The antibody Fv covers a tryptophan-bearing loop and the neighbouring helices of its target, a Rap1a immunity protein domain-containing protein from Aestuariivirga. All structures and binding effects described here are computed, with none measured.

The target sequence, possibly one domain of the protein, is: MIRTSRLLSAALFALAGLAPLPASAGTVTGQQLLSLCTANMWGKGHATEAAECMGYVIGVSDTFNCIESDHGFTWDSGRGVSQPAMVASVVQWLQNHPEALQFEAHRVVGAALQAAFPCK

The starting Fv, numbered sequentially along each chain, is: VH: EVQLVESGGGLVQPGGSLRLSCAASGFTFSNAGMHWVRQAPGKGLEWVASISLYMGITSYADSVKGRFTISADTSKNTAYLQMNSLRAEDTAVYYCARSSDDDDDDDDDDDDDYGFYWGQGTLVTVSS VL: DIQMTQSPSSLSASVGDRVTITCRASQSIGDDLAWYQQKPGKAPKLLIYSADTLQSGVPSRFSGSRSGTDFTLTISSLQPEDFATYYCQQYPYLRLTFGQGTKVEIK

Computed backbone of the complex, before any changes:
């Protein structure tokens, strides 16, 4: 939930007319990611949201490791961490960092994986 | 058949500690969502804590966060609620509940259980 | 947290009456709402899940509906065994909440 970027970007692009407004495009927020990752936690019927969450977390996790950082984050991708454990680390990190709900979700994933699975 | 049996309730003084157990059978425990819900005498239902055993995620009501800990031992098919720094307002019947299906059939959509299966409850009384 | 505002807190009714109980969610929860019946000294019993889906073994006089964030439990013709307390519960997120309950009593 990056309120300022959504509001400001939408207004300015609409007035300019030349650049297409990225409606739901741009950056997934920590809040949007948390909602996807927890939608199916205690009940069924939200399999699409669970798959979107898993795909997002895995996709971001593939972009960095202990050798190639992303925005200063590293993580131990060679530990054999399960996909559910990766998602759980993101959810738990957001529970402990509610200010990050308005951050870009890919940074949330970076911070969460670094915290849960640090490099040696 | 799903069965949940709570134990460990009793009388305890304010500031004391108590550990509740919920022995489970009749489903795959390692994939379960397990919950504690309490009901003070003459009052409504209040969610206390939950654990996703598949993901290892815990969640707590604000009224108990920092004092209560939910956990599980998959080798014993048992969920626990460790209650520390107990207060008079914690006096309640504590129910254990389960929210996920452990059927081994490949479900299409006839297994959409969104509600709780409940144990019988165990009474915790916090009094001087 | 999502607050569930349940009304009324109690009601008196006679056998054969149509009874309606409402819950309002403080924000959208889709259809992820359950209704429970609880009799004194017993654990709650699931009646309805997914807002309008009747649990197996529950009599057809019970029904549920949703309009936006407003949810309704209806008993079309109250029976003697239906005098109980009813609770709604939301369940799609990390934190779960119950309505405060509606006690249905004999008039």
């Amino acid at each position: 939930m990056i309120r300022t970027s959504r509001l400001l970007s939408a207004a300015l692009f609409a007035l300019a007319g030349l650049a297409p407004l990225p409606a739901s495009a741009g950056t997934v927020t920590g809040q949007q990611l948390l909602s996807l990752c927890t939608a199916n936690m205690w009940g069924k019927g939200h399999a699409t949201e669970a798959a979107e969450c898993m795909g997002y977390v895995i996709g971001v996790s593939d972009t960095f490791n202990c050798i190639e950082s992303d925005h200063g984050f590293t993580w131990d991708s060679g530990r054999g961490v399960s996909q559910p454990a990766m998602v759980a680390s993101v959810v738990q990190w957001l529970q402990n960092h509610p200010e990050a709900l308005q951050f870009e979700a890919h940074r949330v994933v970076g911070a969460a994986l670094q915290a849960a699975f640090p490099c040696k | 058949e799903v069965q949940l049996v709570e134990s460990g309730g009793g009388l305890v003084q304010p500031g004391g500690s108590l550990r509740l157990s919920c022995a489970a059978s009749g489903f795959t425990f390692s994939n379960a969502g397990m919950h504690w819900v309490r009901q003070a005498p003459g009052k409504g239902l209040e969610w206390v804590a939950s654990i996703s055993l598949y993901m290892g995620i815990t969640s707590y009501a604000d009224s108990v966060k920092g004092r209560f800990t939910i956990s599980a031992d998959t080798s014993k098919n048992t969920a626990y609620l460790q209650m520390n720094s107990l207060r008079a307002e914690d006096t309640a019947v504590y129910y254990c509940a389960r929210s996920s299906d452990d059927d081994d059939d490949d479900d299409d959509d006839d297994d959409d259980d969104y509600g709780f299966y409940w144990g019988q409850g165990t009474l915790v009384t916090v009094s001087s | 947290d999502i607050q569930m505002t349940q009304s009324p807190s109690s009601l008196s009714a006679s056998v054969g009456d149509r009874v309606t109980i409402t819950c309002r969610a403080s924000q959208s929860i889709g259809d992820d709402l359950a209704w429970y019946q609880q009799k004194p000294g017993k654990a709650p019993k699931l009646l309805i899940y997914s807002a309008d889906t009747l649990q197996s073994g529950v009599p057809s006089r019970f029904s549920g509906s949703r309009s936006g964030t407003d949810f309704t439990l209806t008993i079309s013709s109250l029976q003697p065994e239906d005098f109980a307390t009813y609770y709604c519960q939301q369940y799609p997120y990390l934190r779960l909440t119950f309505g405060q309950g509606t006690k249905v009593e004999i008039k």

Heavy-chain H35, S50 and S52 and light-chain L96 surround target W42, while heavy-chain M55 and I57 lie against a target helix. Each variant is compared with the parent, the best design so far.

For heavy-chain S52→R with light-chain L96→D, the predicted verdict is destabilizing for binding. Both original residues pack on target W42. R52 instead hydrogen-bonds to the backbone of target C37, T38 and A39, and D96 makes no lasting contact. The pose shifts, and heavy-chain H35 and S50 also leave W42. The new bonds apparently cannot repay uncovering the indole ring.

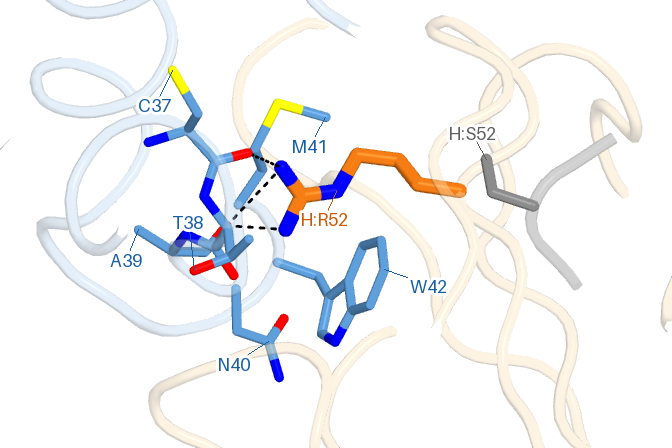
Heavy-chain S52→R near target C37 to W42, with the old side chain gray, the new one orange and target residues blue. Each close-up shows one of several predicted models, with close polar atoms joined by dashes; some don't hold up in repeat predictions, and the text doesn't count them.

Heavy-chain Y114→D with light-chain P92→M is likely a large setback, with no reliable pose predicted. In the parent, Y114 of CDR-H3 packs on target G43 and K44, and P92 of CDR-L3 grazes target T38 to N40. Losing proline could loosen CDR-L3, but the two effects cannot be separated.

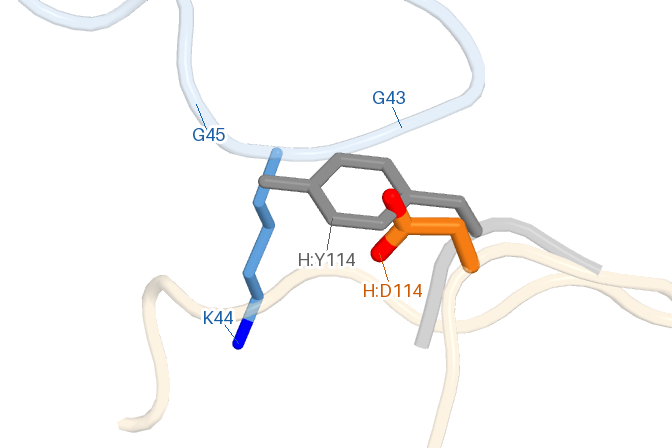
Heavy-chain Y114→D, overlaid on the parent's pose, beside target G43, K44 and G45.

The light-chain D32→E and Y91→E variant probably binds the target far worse, and its placement is uncertain. D32 in CDR-L1 hydrogen-bonds to target H46, and a longer acid may overshoot it. The other swap replaces an aromatic ring at the edge of target W42 with a charge.

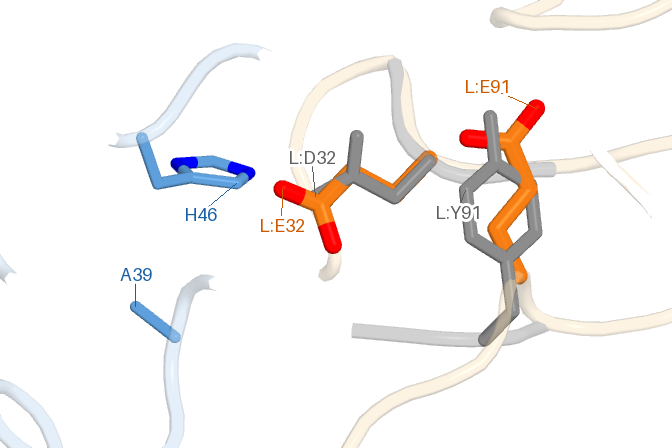
Light-chain D32→E and Y91→E, overlaid on the parent's pose, with target A39 and H46.

Scoring heavy-chain S50→I with T58→D suggests much poorer binding, without a dependable pose. The small S50 sits against target W42, where branched isoleucine may crowd the ring. T58 bonds to target Q95 through its backbone, so any cost of aspartate there is harder to explain.

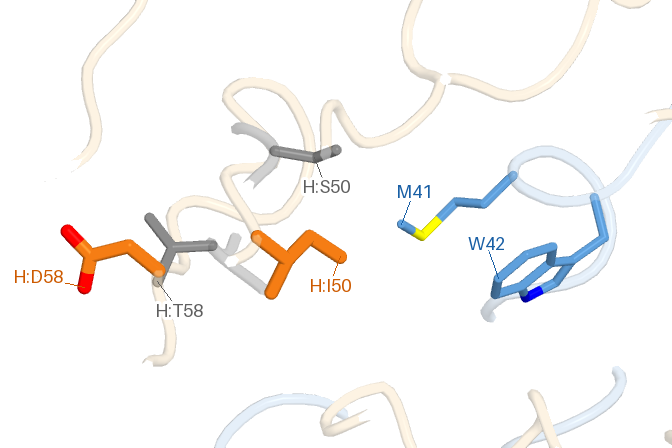
Heavy-chain S50→I and T58→D, with target M41 and W42.

Heavy-chain I57→F with light-chain D32→Q is predicted to be strongly destabilizing for binding, and the pose is unresolved. I57 fits among target M41, A88 and V91, where a phenyl ring may be too large. Glutamine lengthens and neutralizes the partner of target H46.

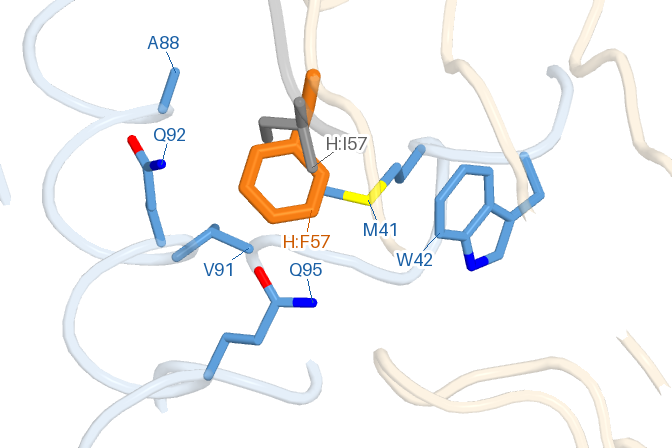
Heavy-chain I57→F among target M41, W42, A88, V91, Q92 and Q95.

Heavy-chain I57→Y with D101→Y is a likely setback in the prediction. Y57 keeps target M41 and A88 but trades V91 for P84. Y101 packs on target G43 and K44, whereas the aspartate only brushes K44. The pose moves, parting heavy-chain Y114 from target G43 and light-chain L94 from target T38. The added rings seem to displace existing packing.

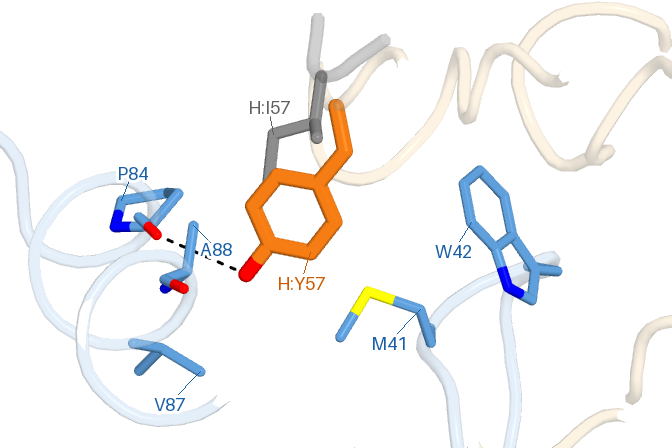
Heavy-chain I57→Y, with the parent overlaid on the new pose, near target M41, W42, P84, V87 and A88.

The variant with heavy-chain S59→A and light-chain P92→L is expected to bind the target worse. A59 gives up serine's marginal contact with target Q95, while L92 forms a main-chain hydrogen bond with target N40. In the altered pose, heavy-chain S99 meets target W42 but S50 and S52 leave it, which may outweigh that bond.

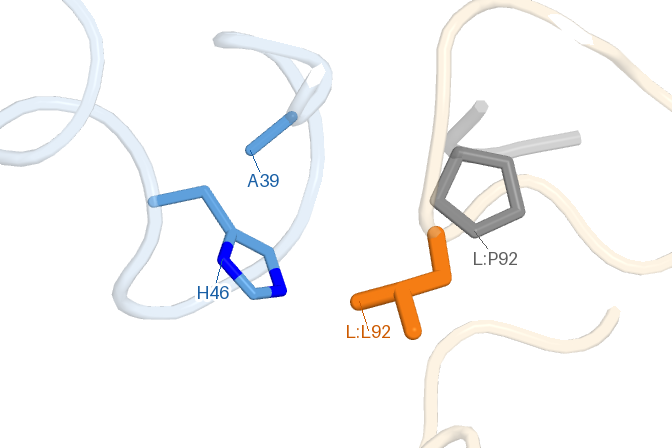
Light-chain P92→L, with target A39 and H46.

Scoring heavy-chain S52→D with Y114→P suggests much poorer binding and yields no trustworthy pose. Aspartate puts a charge where serine touches target W42. Proline removes the ring lying on target G43 and K44 and constrains the CDR-H3 backbone. Either could be responsible.

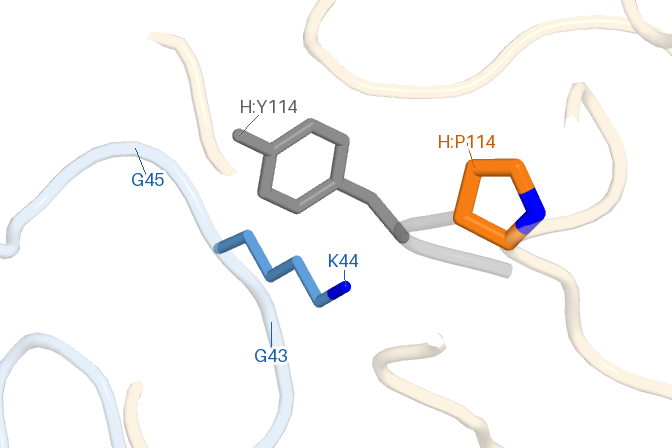
Heavy-chain Y114→P, overlaid on the parent's pose, beside target G43, K44 and G45.

For heavy-chain T58→S with light-chain Y91→G, the computed verdict is strongly destabilizing, with no settled pose. Serine could in principle keep the backbone bond to target Q95. Y91 has little contact with target W42, so contacts explain this poorly, though its ring may support CDR-L3.

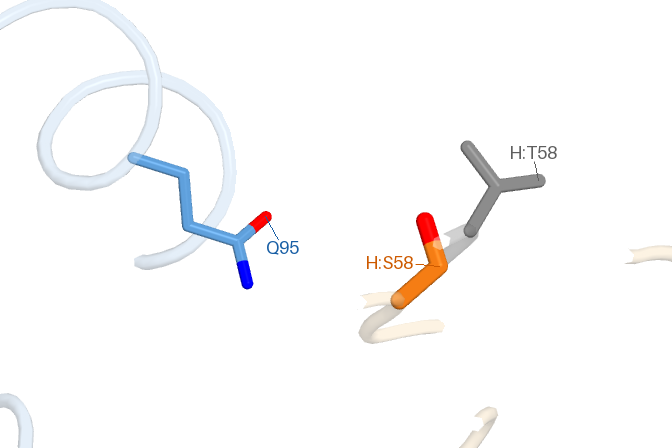
Heavy-chain T58→S, with target Q95.

Heavy-chain S50→K with D112→W is likely a large setback, as the modelled Fv finds no clear position. Lysine brings length and charge to serine's place against target W42, and tryptophan adds bulk where D112 skims target K44. Both larger replacements for S50 accompany steep declines, hinting at limited room.

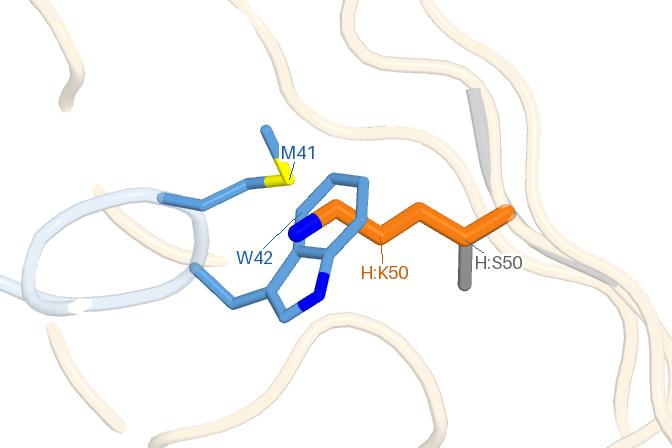
Heavy-chain S50→K, overlaid on the parent's pose, near target M41 and W42.

The variant with heavy-chain I57→F and light-chain P92→M probably binds far worse, again with no reliable pose. It enlarges the side chain against target M41, A88 and V91 and removes the proline near target T38 to N40. Each swap has appeared in another poorly predicted pair, but neither is tested alone.

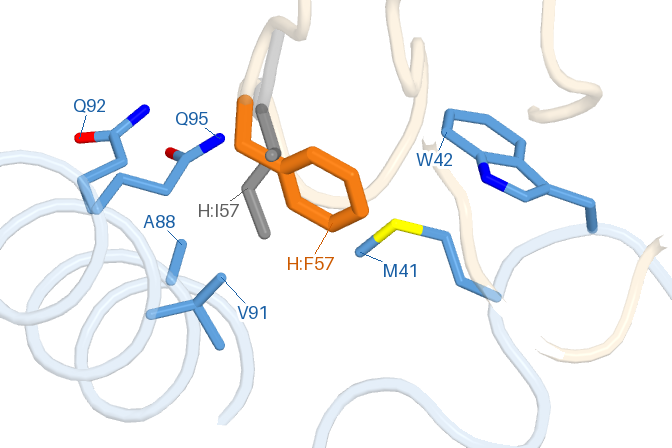
Heavy-chain I57→F, overlaid on the parent's pose, among target M41, W42, A88, V91, Q92 and Q95.

Scoring heavy-chain S52→Q with D102→N suggests better binding. Q52 keeps serine's contact with target W42 and extends to M41. Where D102 has no persistent contact, N102 packs on target N40 and M41 and hydrogen-bonds to the N40 backbone. Heavy-chain T58 also gains a bond to target Q92. Neutral amides may suit this loop because they donate hydrogen bonds without burying charge. Both swaps enter the parent.

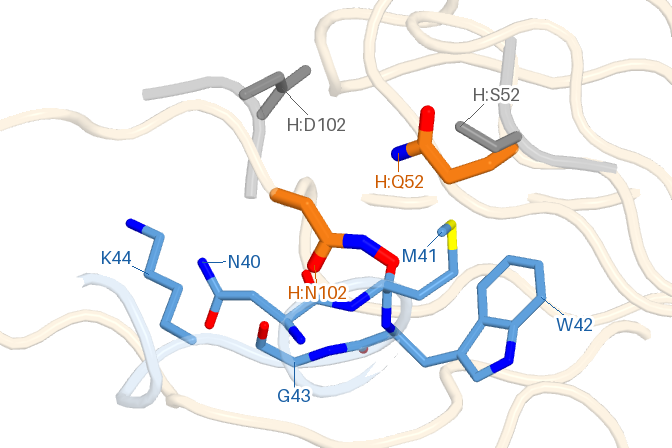
Heavy-chain D102→N and S52→Q, with the previous parent overlaid on the new pose, beside target N40 to K44.

Heavy-chain D101→P with Y114→D is predicted to be stabilizing for binding. P101 loses a faint contact with target K44 but may stiffen CDR-H3. Y114 packs on target W42 and G43 in this parent, whereas D114 packs on G43 and K44 and hydrogen-bonds to the K44 backbone. Light-chain Y93 gains contacts with target S35, T38 and A39, although heavy-chain T58 loses target Q92 and light-chain L94 stops packing on W42. Both swaps are kept. Y114→D fared badly alongside light-chain P92→M, so its effect may depend on context, or that partner caused the decline.

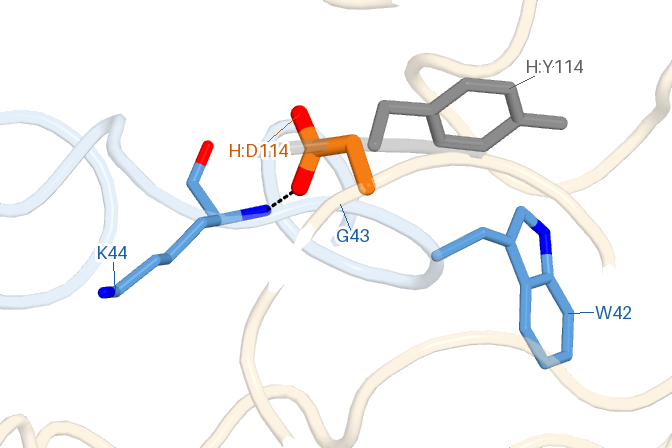
Heavy-chain Y114→D beside target W42, G43 and K44.

Heavy-chain S59→N with light-chain L96→A is likely a large setback, leaving the predicted pose undetermined. S59 only grazes target Q95, but L96 packs on target W42. Shortening it to alanine plausibly leaves a gap beside the indole.

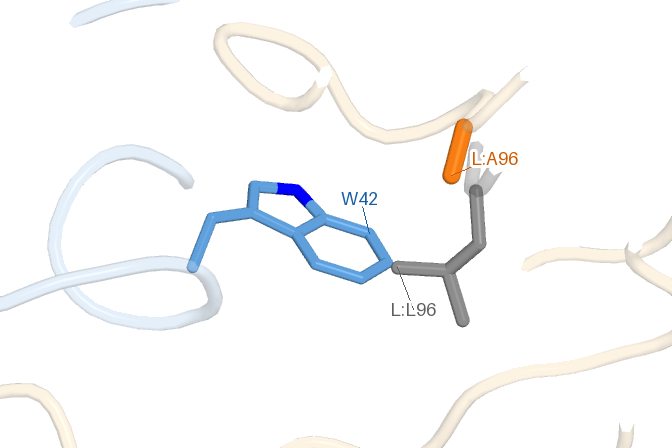
Light-chain L96→A beside target W42.

The heavy-chain I57→V and D104→F variant probably binds the target better. V57 retains target A88 and V91 but releases M41, which heavy-chain M55 now contacts. D104 has no stable partner, whereas F104 packs on target C37, A50, C53, M54 and V87. Covering this nonpolar patch is a plausible source of the gain, although the swaps are not separated. Heavy-chain T58 regains target Q92, and heavy-chain N102 bonds to the backbone of target M41. Both swaps are kept.

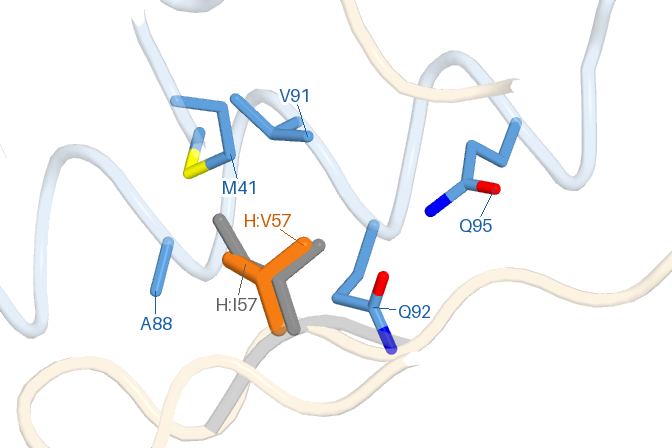
Heavy-chain I57→V near target M41, A88, V91, Q92 and Q95.

This variant is the best overall, with a confidently modelled interface and far better predicted binding than the start. It carries heavy-chain S52→Q, I57→V, D101→P, D102→N, D104→F and Y114→D, with the light chain unchanged.

Its sequence is: VH: EVQLVESGGGLVQPGGSLRLSCAASGFTFSNAGMHWVRQAPGKGLEWVASIQLYMGVTSYADSVKGRFTISADTSKNTAYLQMNSLRAEDTAVYYCARSSPNDFDDDDDDDDDDGFYWGQGTLVTVSS VL: DIQMTQSPSSLSASVGDRVTITCRASQSIGDDLAWYQQKPGKAPKLLIYSADTLQSGVPSRFSGSRSGTDFTLTISSLQPEDFATYYCQQYPYLRLTFGQGTKVEIK

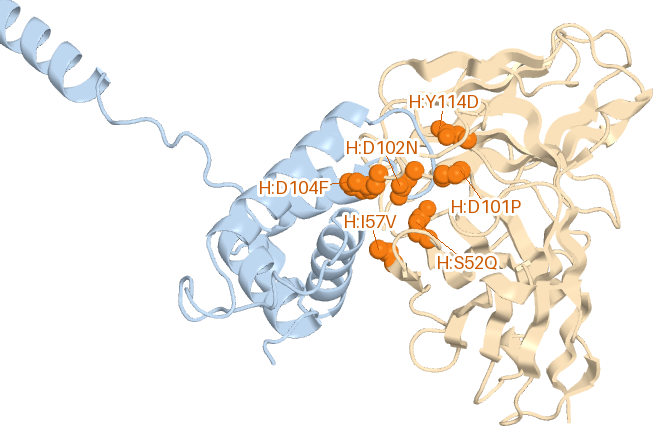
The final complex, with the target pale blue, the Fv pale orange and side chains that differ from the start as orange spheres.

The predictions favor enclosing target W42 with heavy-chain H35, a small residue at 50 and a neutral amide at 52, together with light-chain L96. On the target's helices, they favor compact aliphatic packing from heavy-chain 57 against A88 and V91, and an aromatic ring at heavy-chain 104 over the patch around C53 and M54. Light-chain Y93 and L94 cover target T38 and bond to W42 through their backbones.

Polar contacts complete the preferred interface. Heavy-chain N102, D103 and D114 bond to the target backbone at M41 and from K44 to A47, heavy-chain T58 meets target Q92 and Q95, and light-chain D32 pairs with target H46. The predictions disfavor variants with new charges around target W42, larger residues at heavy-chain 50, aromatics at heavy-chain 57, or replacements of light-chain D32, Y91, P92 or L96. Because every swap is tested in a pair, these preferences for individual positions remain inferences.